# Designing a minibinder against a yeast ribosomal protein/NADH dehydrogenase domain protein

The target is a ribosomal protein/NADH dehydrogenase domain-containing protein from Saccharomycetales, possibly one domain of it.

Target sequence: MSKFVIPTALKELRFHLSQTGEASIPVRNFLTKNYPSLKTQSNYKLPILIRESYGIPPTLTARFERGEEVKTSLEGLDEAGVEKALNELLKR

Starting binder, the first parent sequence: GELLKEFKILDKIHPLRKDEYFVEFKIEGHFIFIDIEKEKNGAKIFVNSINPISPKTKEKAIEIGEELAKELGL

Folding the sequences together gives this model.
Amino acid sequence: MSKFVIPTALKELRFHLSQTGEASIPVRNFLTKNYPSLKTQSNYKLPILIRESYGIPPTLTARFERGEEVKTSLEGLDEAGVEKALNELLKR
Amino acid sequence: GELLKEFKILDKIHPLRKDEYFVEFKIEGHFIFIDIEKEKNGAKIFVNSINPISPKTKEKAIEIGEELAKELGL
């Protein structure tokens, strides 16, 4: 069973995070464990960008067809919370 | 370039927008993300990773980014 269902309308994911900030630890752990699955579930076609933002809370942005973007905060979420937030974005 | 071949970079390029390219690959088990943005007088090369990487690994990633920019004519 696929852990992620990637809609064809999704064109880009962007994770803003700090490589050293404590607030980004759950997001970094989530990505370390799940990045390969995200790539395989998107047939290696989905760009997943990592953007360093020192001192800023972690954020996830999804860009869809026609330039629509949806953004959500990952601040305060554990790894399971990050997964849930991503999957809610993917259901659009 | 020899680095582009070693890491199979040309098979992994994603055009993001006009004049912006993205590649993701691994160096020594670390995911490396290179974003190249064409500018009027050259290119901006951004190297990112999920977790901190050693200066030696970062230097190699920068070299790969520079080879890629040259290959793209930037």

All structures and binding effects described here were computed, not measured.

## Strand 2 and the Tyr35–Lys39 patch

Round 1 put glutamine in place of Glu20, isoleucine in place of Phe22 and phenylalanine in place of Glu24, all on the binder's second strand. Glu20 had formed a salt bridge with the target's Arg51, and Phe22 had lain against its Ile48 and Leu49. Glu24 had hydrogen-bonded to the target's Tyr35 and paired with its Lys39. The triple variant was annotated as affinity-preserving, by prediction only, and the parent sequence stayed as it was. Gln20 made no steady contact and Ile22 kept only Leu49, while Phe24 still rested on Tyr35. That aromatic contact may have offset the lost charge pairs.

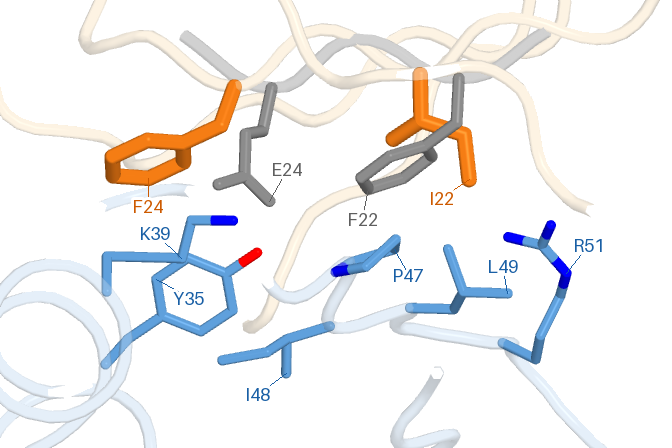
Close-up of isoleucine in place of Phe22 and phenylalanine in place of Glu24, near target residues Tyr35, Lys39, Pro47, Ile48, Leu49 and Arg51; old side chains are gray, new ones orange and the target's blue. Throughout, dashed lines are the polar contacts of just the one model drawn; the text counts only contacts that most of the models share.

Round 2 put glutamine in place of Glu24, tryptophan in place of Asp35, leucine in place of Ser49 and glutamine in place of Ile50. Asp35, on strand 3, had paired with the target's Arg51. In the loop after strand 4, Ser49 had hydrogen-bonded to the target's Gln19, and Ile50 had sat against its Arg28 and Leu31. Binding after these edits was predicted to be far worse than that of the parent sequence, which was kept. The model gave no trustworthy placement, so no new contacts can be read. One plausible factor is that tryptophan has no charge to offer Arg51.

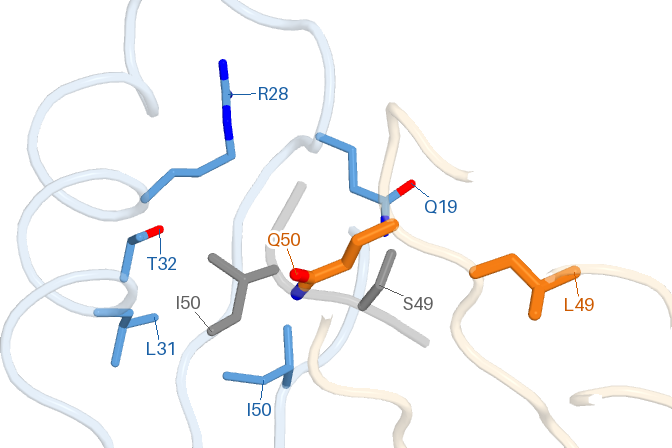
Close-up of glutamine in place of Ile50 and leucine in place of Ser49, laid onto the earlier design's pose, with target residues Gln19, Arg28, Leu31, Thr32 and Ile50.

Round 3 put arginine in place of Glu24, arginine in place of Phe31 and tyrosine in place of Asn51. Phe31, on strand 3, had covered the target's Tyr35 and Pro36, and Asn51, in the loop, had hydrogen-bonded to its Arg28 and Thr32. Against the parent sequence, this set was predicted to underperform by a wide margin, and it was dropped. Again the pose was too uncertain to interpret. Arginine at position 24 would have brought positive charge towards the target's Lys39, a likely source of repulsion.

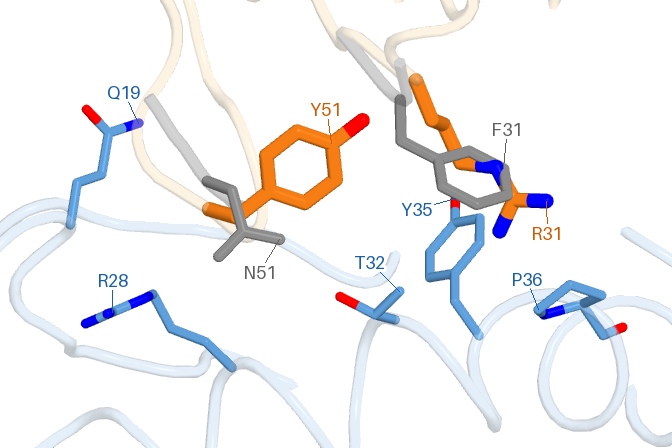
Close-up of tyrosine in place of Asn51 and arginine in place of Phe31, laid onto the earlier design's pose, with target residues Gln19, Arg28, Thr32, Tyr35 and Pro36.

Round 4 put tyrosine in place of Phe22, lysine in place of Glu24 and glutamate in place of Asp35. The old residues were still the ones that had met Ile48 and Leu49, Tyr35 and Lys39, and Arg51 on the target. With these edits, the binder was expected to bind far less tightly, so the parent sequence was unchanged. No dependable contacts emerged. Lysine facing the target's Lys39 is a reasonable suspect, although the three edits were never separated.

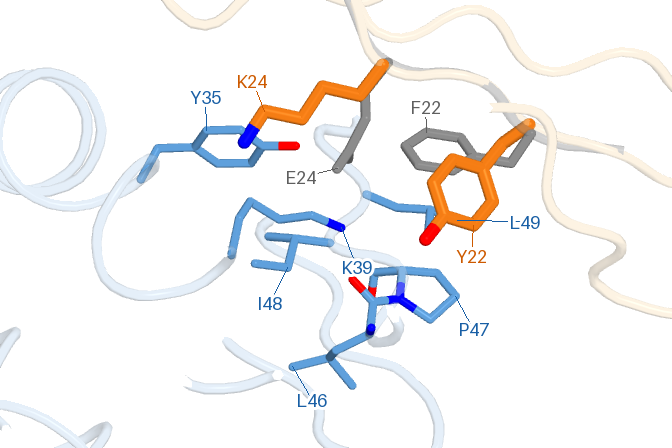
Close-up of lysine in place of Glu24 and tyrosine in place of Phe22, laid onto the earlier design's pose, with target residues Tyr35, Lys39, Leu46, Pro47, Ile48 and Leu49.

## Around Arg51, Leu49 and the Arg28–Leu31 helix

Round 5 put leucine in place of Arg17, Glu20 and Ile50. Arg17, on strand 1, had formed a salt bridge with the target's Glu12, though it also lay near the like-charged Arg14 and Arg63. Glu20 had paired with the target's Arg51, and Ile50 had packed against its Arg28 and Leu31. The variant was annotated as affinity-lowering, again a prediction, and was not kept. Its contacts could not be resolved. Leucine cannot replace Arg17's charge opposite Glu12, which may be part of the reason.

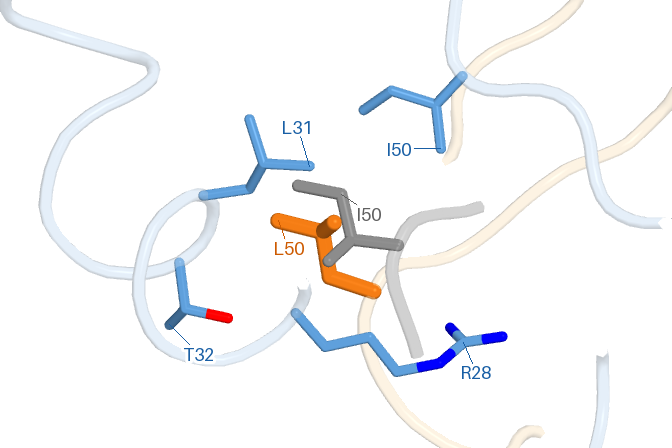
Close-up of leucine in place of Ile50, with target residues Arg28, Leu31, Thr32 and Ile50.

Round 6 put tyrosine in place of Leu10, glycine in place of Asp11 and leucine in place of Phe22. Leu10 and Asp11, in the loop before strand 1, had made no steady contact; Phe22 had lain on the target's Ile48 and Leu49. Binding after these edits was predicted to be better than that of the parent sequence, and all three were carried forward. Leu22 now rested on the target's Pro47 and Leu49, and Tyr10 grazed its Tyr44. Glu24's side chain gained a hydrogen bond to the backbone of Ile48, while Glu20 lost its salt bridge with Arg51. Leucine may simply suit this nonpolar surface, but the gain cannot be assigned to one edit.

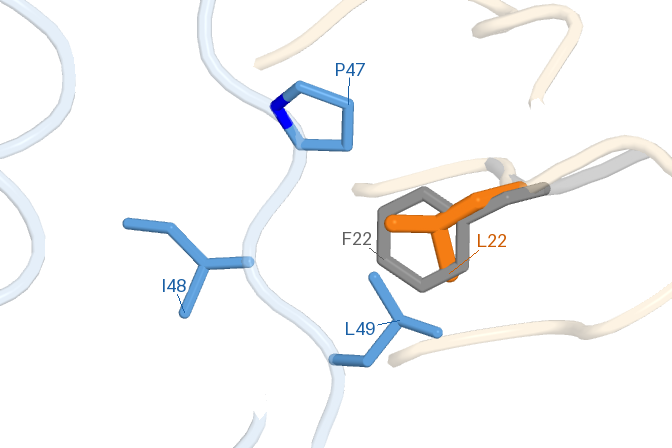
Close-up of leucine in place of Phe22, with target residues Pro47, Ile48 and Leu49.

Round 7 made a single edit, asparagine in place of Gly29, in the turn between strands 2 and 3. Gly29 had touched nothing on the target. Against the new parent sequence, the variant was predicted to outperform, and asparagine was carried forward. Asn29 made no target contact either, but the salt bridge between the binder's Glu20 and the target's Arg51 returned. That pairing might contribute; the contacts do not show how the edit would have restored it.

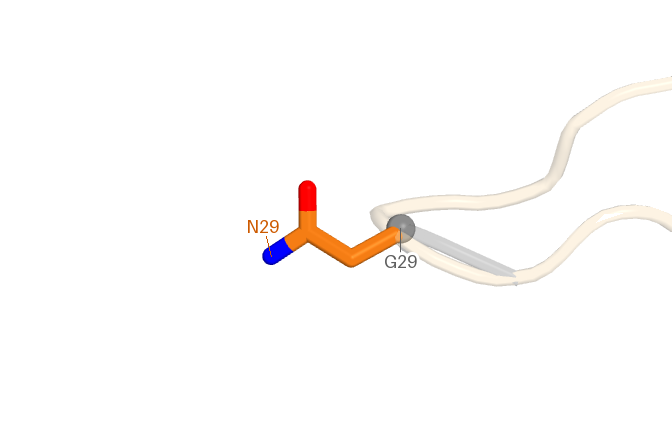
Close-up of asparagine in place of Gly29, with no target residue close enough to be drawn.

## Strand 1 and the Tyr44–Pro47 edge

Round 8 put arginine in place of Lys12, methionine in place of Arg17, threonine in place of Glu24 and tyrosine in place of Phe31. Lys12 had rested on the target's Tyr44, Arg17 had paired with Glu12, Glu24 had paired with Lys39, and Phe31 had covered Tyr35 and Pro36. With these edits, the binder was expected to bind far less tightly, and the parent sequence remained. Arg12 kept Tyr44, and Tyr31 kept its old contacts while adding the target's Thr32. Thr24 touched and hydrogen-bonded to Tyr35, but Met17 touched nothing steadily. Loss of the charge pair with Glu12 is a plausible contributor.

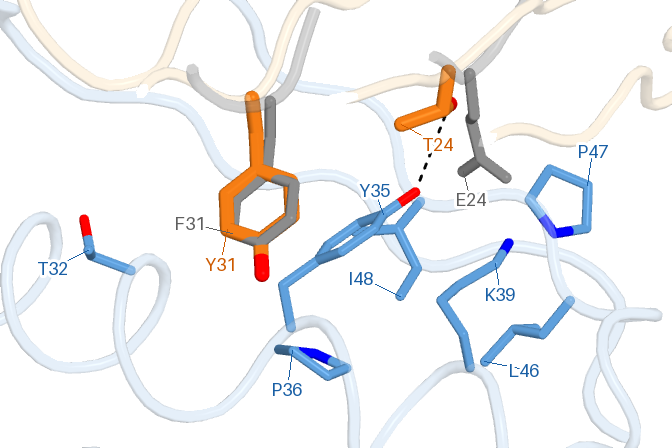
Close-up of threonine in place of Glu24 and tyrosine in place of Phe31, with target residues Thr32, Tyr35, Pro36, Lys39, Leu46, Pro47 and Ile48.

Round 9 put isoleucine in place of Leu16, isoleucine in place of Val47 and valine in place of Ile64. Leu16, on strand 1, had packed against the target's Pro47 and Leu49; the other two had no steady target contact. The variant was annotated as affinity-preserving, as a prediction, and the parent sequence stayed. Ile16 held both contacts, and its backbone gained a hydrogen bond to the target's Arg63. Leucine and isoleucine are similar in size and greasiness, which fits the small effect.

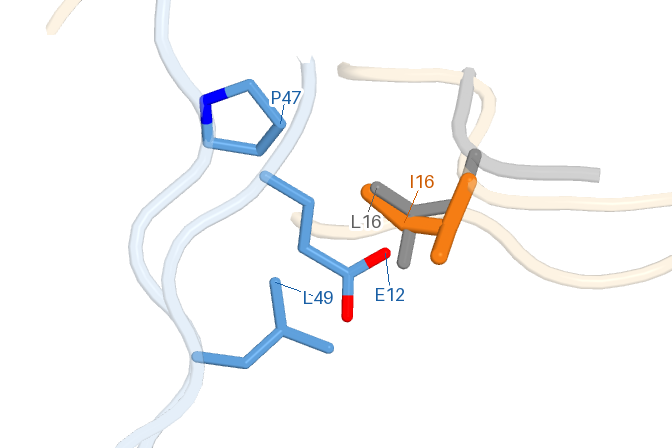
Close-up of isoleucine in place of Leu16, with target residues Glu12, Pro47 and Leu49.

Round 10 put glutamate in place of Lys12, tyrosine in place of Leu16 and glutamate in place of Asp35. These positions had met the target's Tyr44, its Pro47 and Leu49, and its Arg51. Binding after these edits was predicted to be worse than that of the parent sequence, which was retained. Glu12 only grazed Tyr44, Tyr16 kept both of its contacts, and Glu35 kept its salt bridge. Glu20 lost its own bridge to Arg51, but that had also happened in variants that fared no worse, so the contacts do not settle the cause.

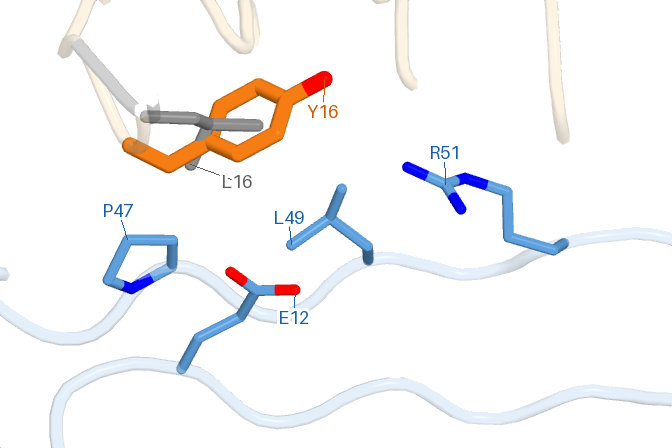
Close-up of tyrosine in place of Leu16, with target residues Glu12, Pro47, Leu49 and Arg51.

Round 11 put glycine in place of Lys12, glutamine in place of Pro15 and isoleucine in place of Leu16. Lys12 had rested on the target's Tyr44 and Leu16 on its Pro47 and Leu49, while Pro15 had touched nothing steadily. Against the parent sequence, this set was predicted to outperform, and all three edits were carried forward. Gly12 and Gln15 made no steady contact, and Ile16 kept both of its own. Nearby, Tyr10 settled on the target's Tyr35 and Pro36, and the backbone of Gly11 hydrogen-bonded to Lys39. The extra aromatic contact is a tentative explanation.

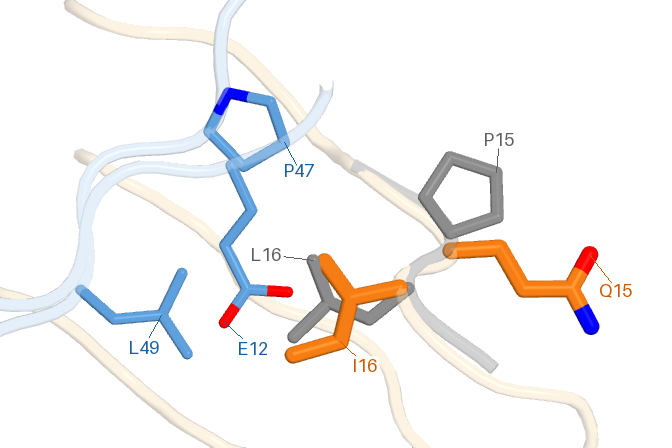
Close-up of isoleucine in place of Leu16 and glutamine in place of Pro15, with target residues Glu12, Pro47 and Leu49.

## Strand 3 against Tyr35 and Pro36

Round 12 put tryptophan in place of Leu22, valine in place of Phe31 and tryptophan in place of Phe33. Leu22 had lain on the target's Pro47 and Leu49, Phe31 on Tyr35 and Pro36, and Phe33 on Tyr35 and Ile50. With these edits, the binder was expected to bind far less tightly, and the parent sequence was kept. No reliable pose was found. Two bulkier side chains may have been hard to fit.

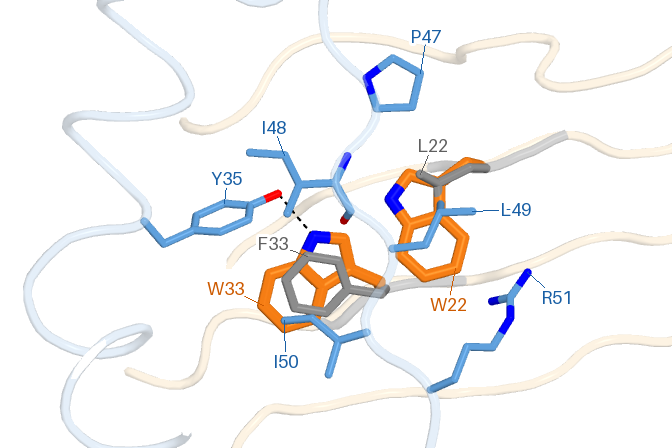
Close-up of tryptophan in place of Leu22 and Phe33, with target residues Tyr35, Pro47, Ile48, Leu49, Ile50 and Arg51.

Round 13 put glycine in place of Phe31, leucine in place of Asp35 and glutamine in place of Asn51. Phe31 had covered Tyr35 and Pro36, Asp35 had paired with Arg51, and Asn51 had hydrogen-bonded to Arg28 and Thr32, all on the target. The variant was annotated as strongly affinity-lowering, by prediction, and was set aside. Gln51 formed hydrogen bonds around Arg28, Asn29 and Thr32, but Gly31 touched nothing and Leu35 only brushed Arg51. Ser49 lost its bonds to Gln19. The missing aromatic ring and acid probably outweighed the new polar contacts.

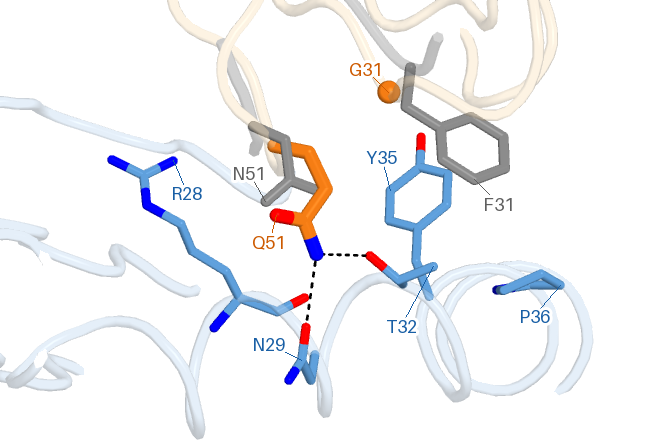
Close-up of glutamine in place of Asn51 and glycine in place of Phe31, with target residues Arg28, Asn29, Thr32, Tyr35 and Pro36.

## The Lys39 loop and the neighbouring strands

Round 14 made one edit, glutamate in place of Gly11, whose backbone had hydrogen-bonded to the target's Lys39. Binding was predicted to be on par with that of the parent sequence, which stayed. Glu11 lay against the target's Tyr35 and Lys39, while Tyr10 gave up Tyr35 and Pro36. One set of contacts may have made up for the other.

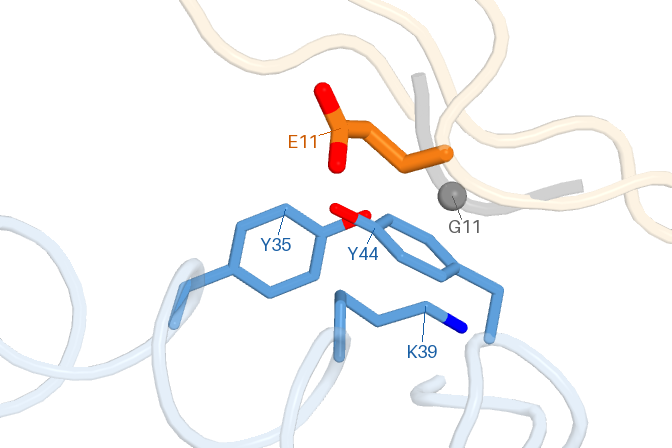
Close-up of glutamate in place of Gly11, with target residues Tyr35, Lys39 and Tyr44.

Round 15 put phenylalanine in place of Ile16, valine in place of Leu22, aspartate in place of Asn48 and valine in place of Ile50. Ile16 and Leu22 had both met the target's Pro47 and Leu49; Asn48, on strand 4, had touched Ile50, and Ile50 had packed on Arg28 and Leu31. Against the parent sequence, the set was predicted to underperform by a wide margin, and it was rejected. Phe16 gained contacts and Val50 kept Arg28 and Leu31, but Val22 held only Leu49. Asp48 lay near the target's Glu52, where like charges would repel.

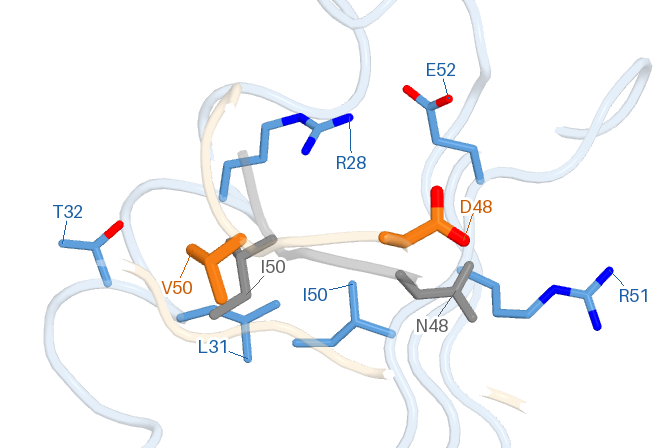
Close-up of valine in place of Ile50 and aspartate in place of Asn48, with target residues Arg28, Leu31, Thr32, Ile50, Arg51 and Glu52.

Round 16 put glutamate in place of Gly11, isoleucine in place of Phe25 and tyrosine in place of Phe33. Gly11 had bonded to Lys39, Phe25 had touched no target residue, and Phe33 had packed on the target's Tyr35 and Ile50. With these edits, the binder was expected to bind far less tightly, and the parent sequence remained. Glu11 rested on Lys39 and Tyr44, and Tyr33 kept both of its contacts. Since glutamate at position 11 had been neutral alone, suspicion falls on the other two edits, singly or in combination.

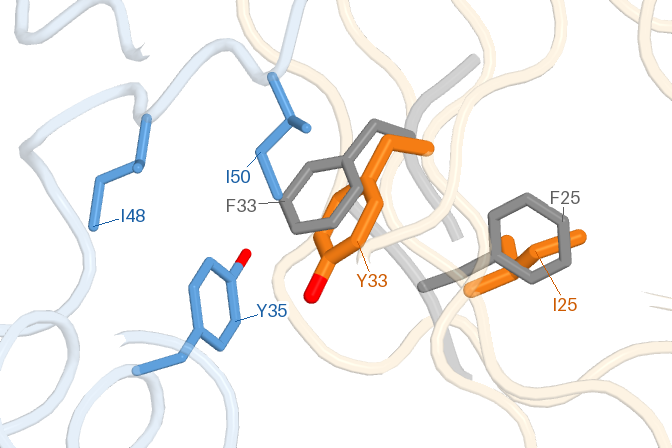
Close-up of tyrosine in place of Phe33 and isoleucine in place of Phe25, with target residues Tyr35, Ile48 and Ile50.

Round 17 put valine in place of Ile9, alanine in place of Glu63, valine in place of Ile64 and valine in place of Ala69. None had touched the target; the last three lie on the binder's second helix. The variant was annotated as affinity-enhancing, a prediction like the rest, and all four edits were carried forward. The new residues made no target contact either. Tyr10 gained Tyr44 but lost Pro36, and Gly11 lost its bond to Lys39. These mixed shifts do not explain the gain.

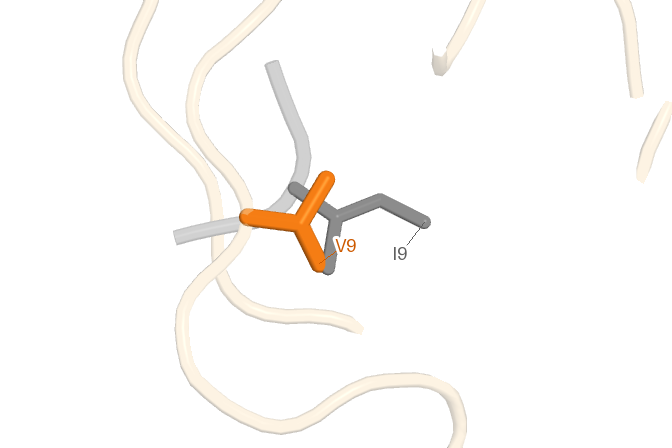
Close-up of valine in place of Ile9, with no target residue close enough to be drawn.

## What this target wants from a binder

The product of round 17 was the best design overall, predicted to bind far better than the starting sequence.

Final binder sequence: GELLKEFKVYGGIHQIRKDEYLVEFKIENHFIFIDIEKEKNGAKIFVNSINPISPKTKEKAIAVGEELVKELGL

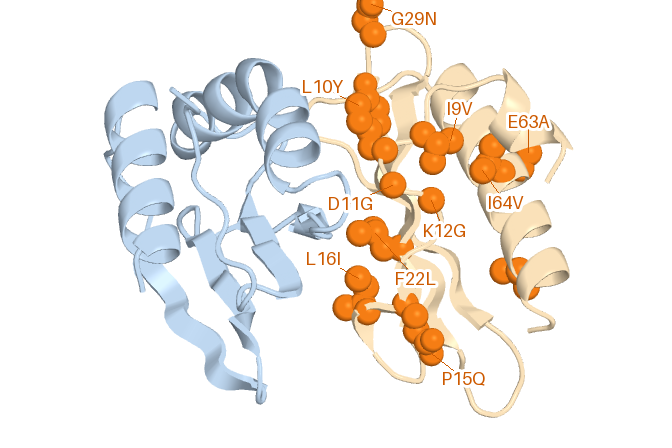
The whole final complex, with the target pale blue, the binder pale orange and the side chains that differ from the start shown as orange spheres.

The predictions favored phenylalanine at binder positions 31 and 33, against the target's Tyr35, Pro36 and Ile50. Every replacement tried there belonged to a set that fell far behind, though never alone. Positions 16 and 22 favored mid-sized greasy side chains, isoleucine and leucine respectively, against Pro47 and Leu49.

Charge should complement the target: Arg17 opposite Glu12, Asp35 and Glu20 near Arg51, and Glu24 near Lys39. Glu20 and Glu24 seem more negotiable, since round 1 replaced both without a predicted loss. Positive charge at position 24 and negative charge at position 48 are best avoided, although both were tested only in company.

In the loop, the predictions favored keeping Ile50 against Arg28 and Leu31, and Asn51 beside Arg28 and Thr32. Tyrosine at position 10 was part of a favorable set and reaches Tyr35, Lys39 and Tyr44 in the final model. Finally, asparagine at position 29 helped on its own without touching the target, so positions away from the interface also deserve attention.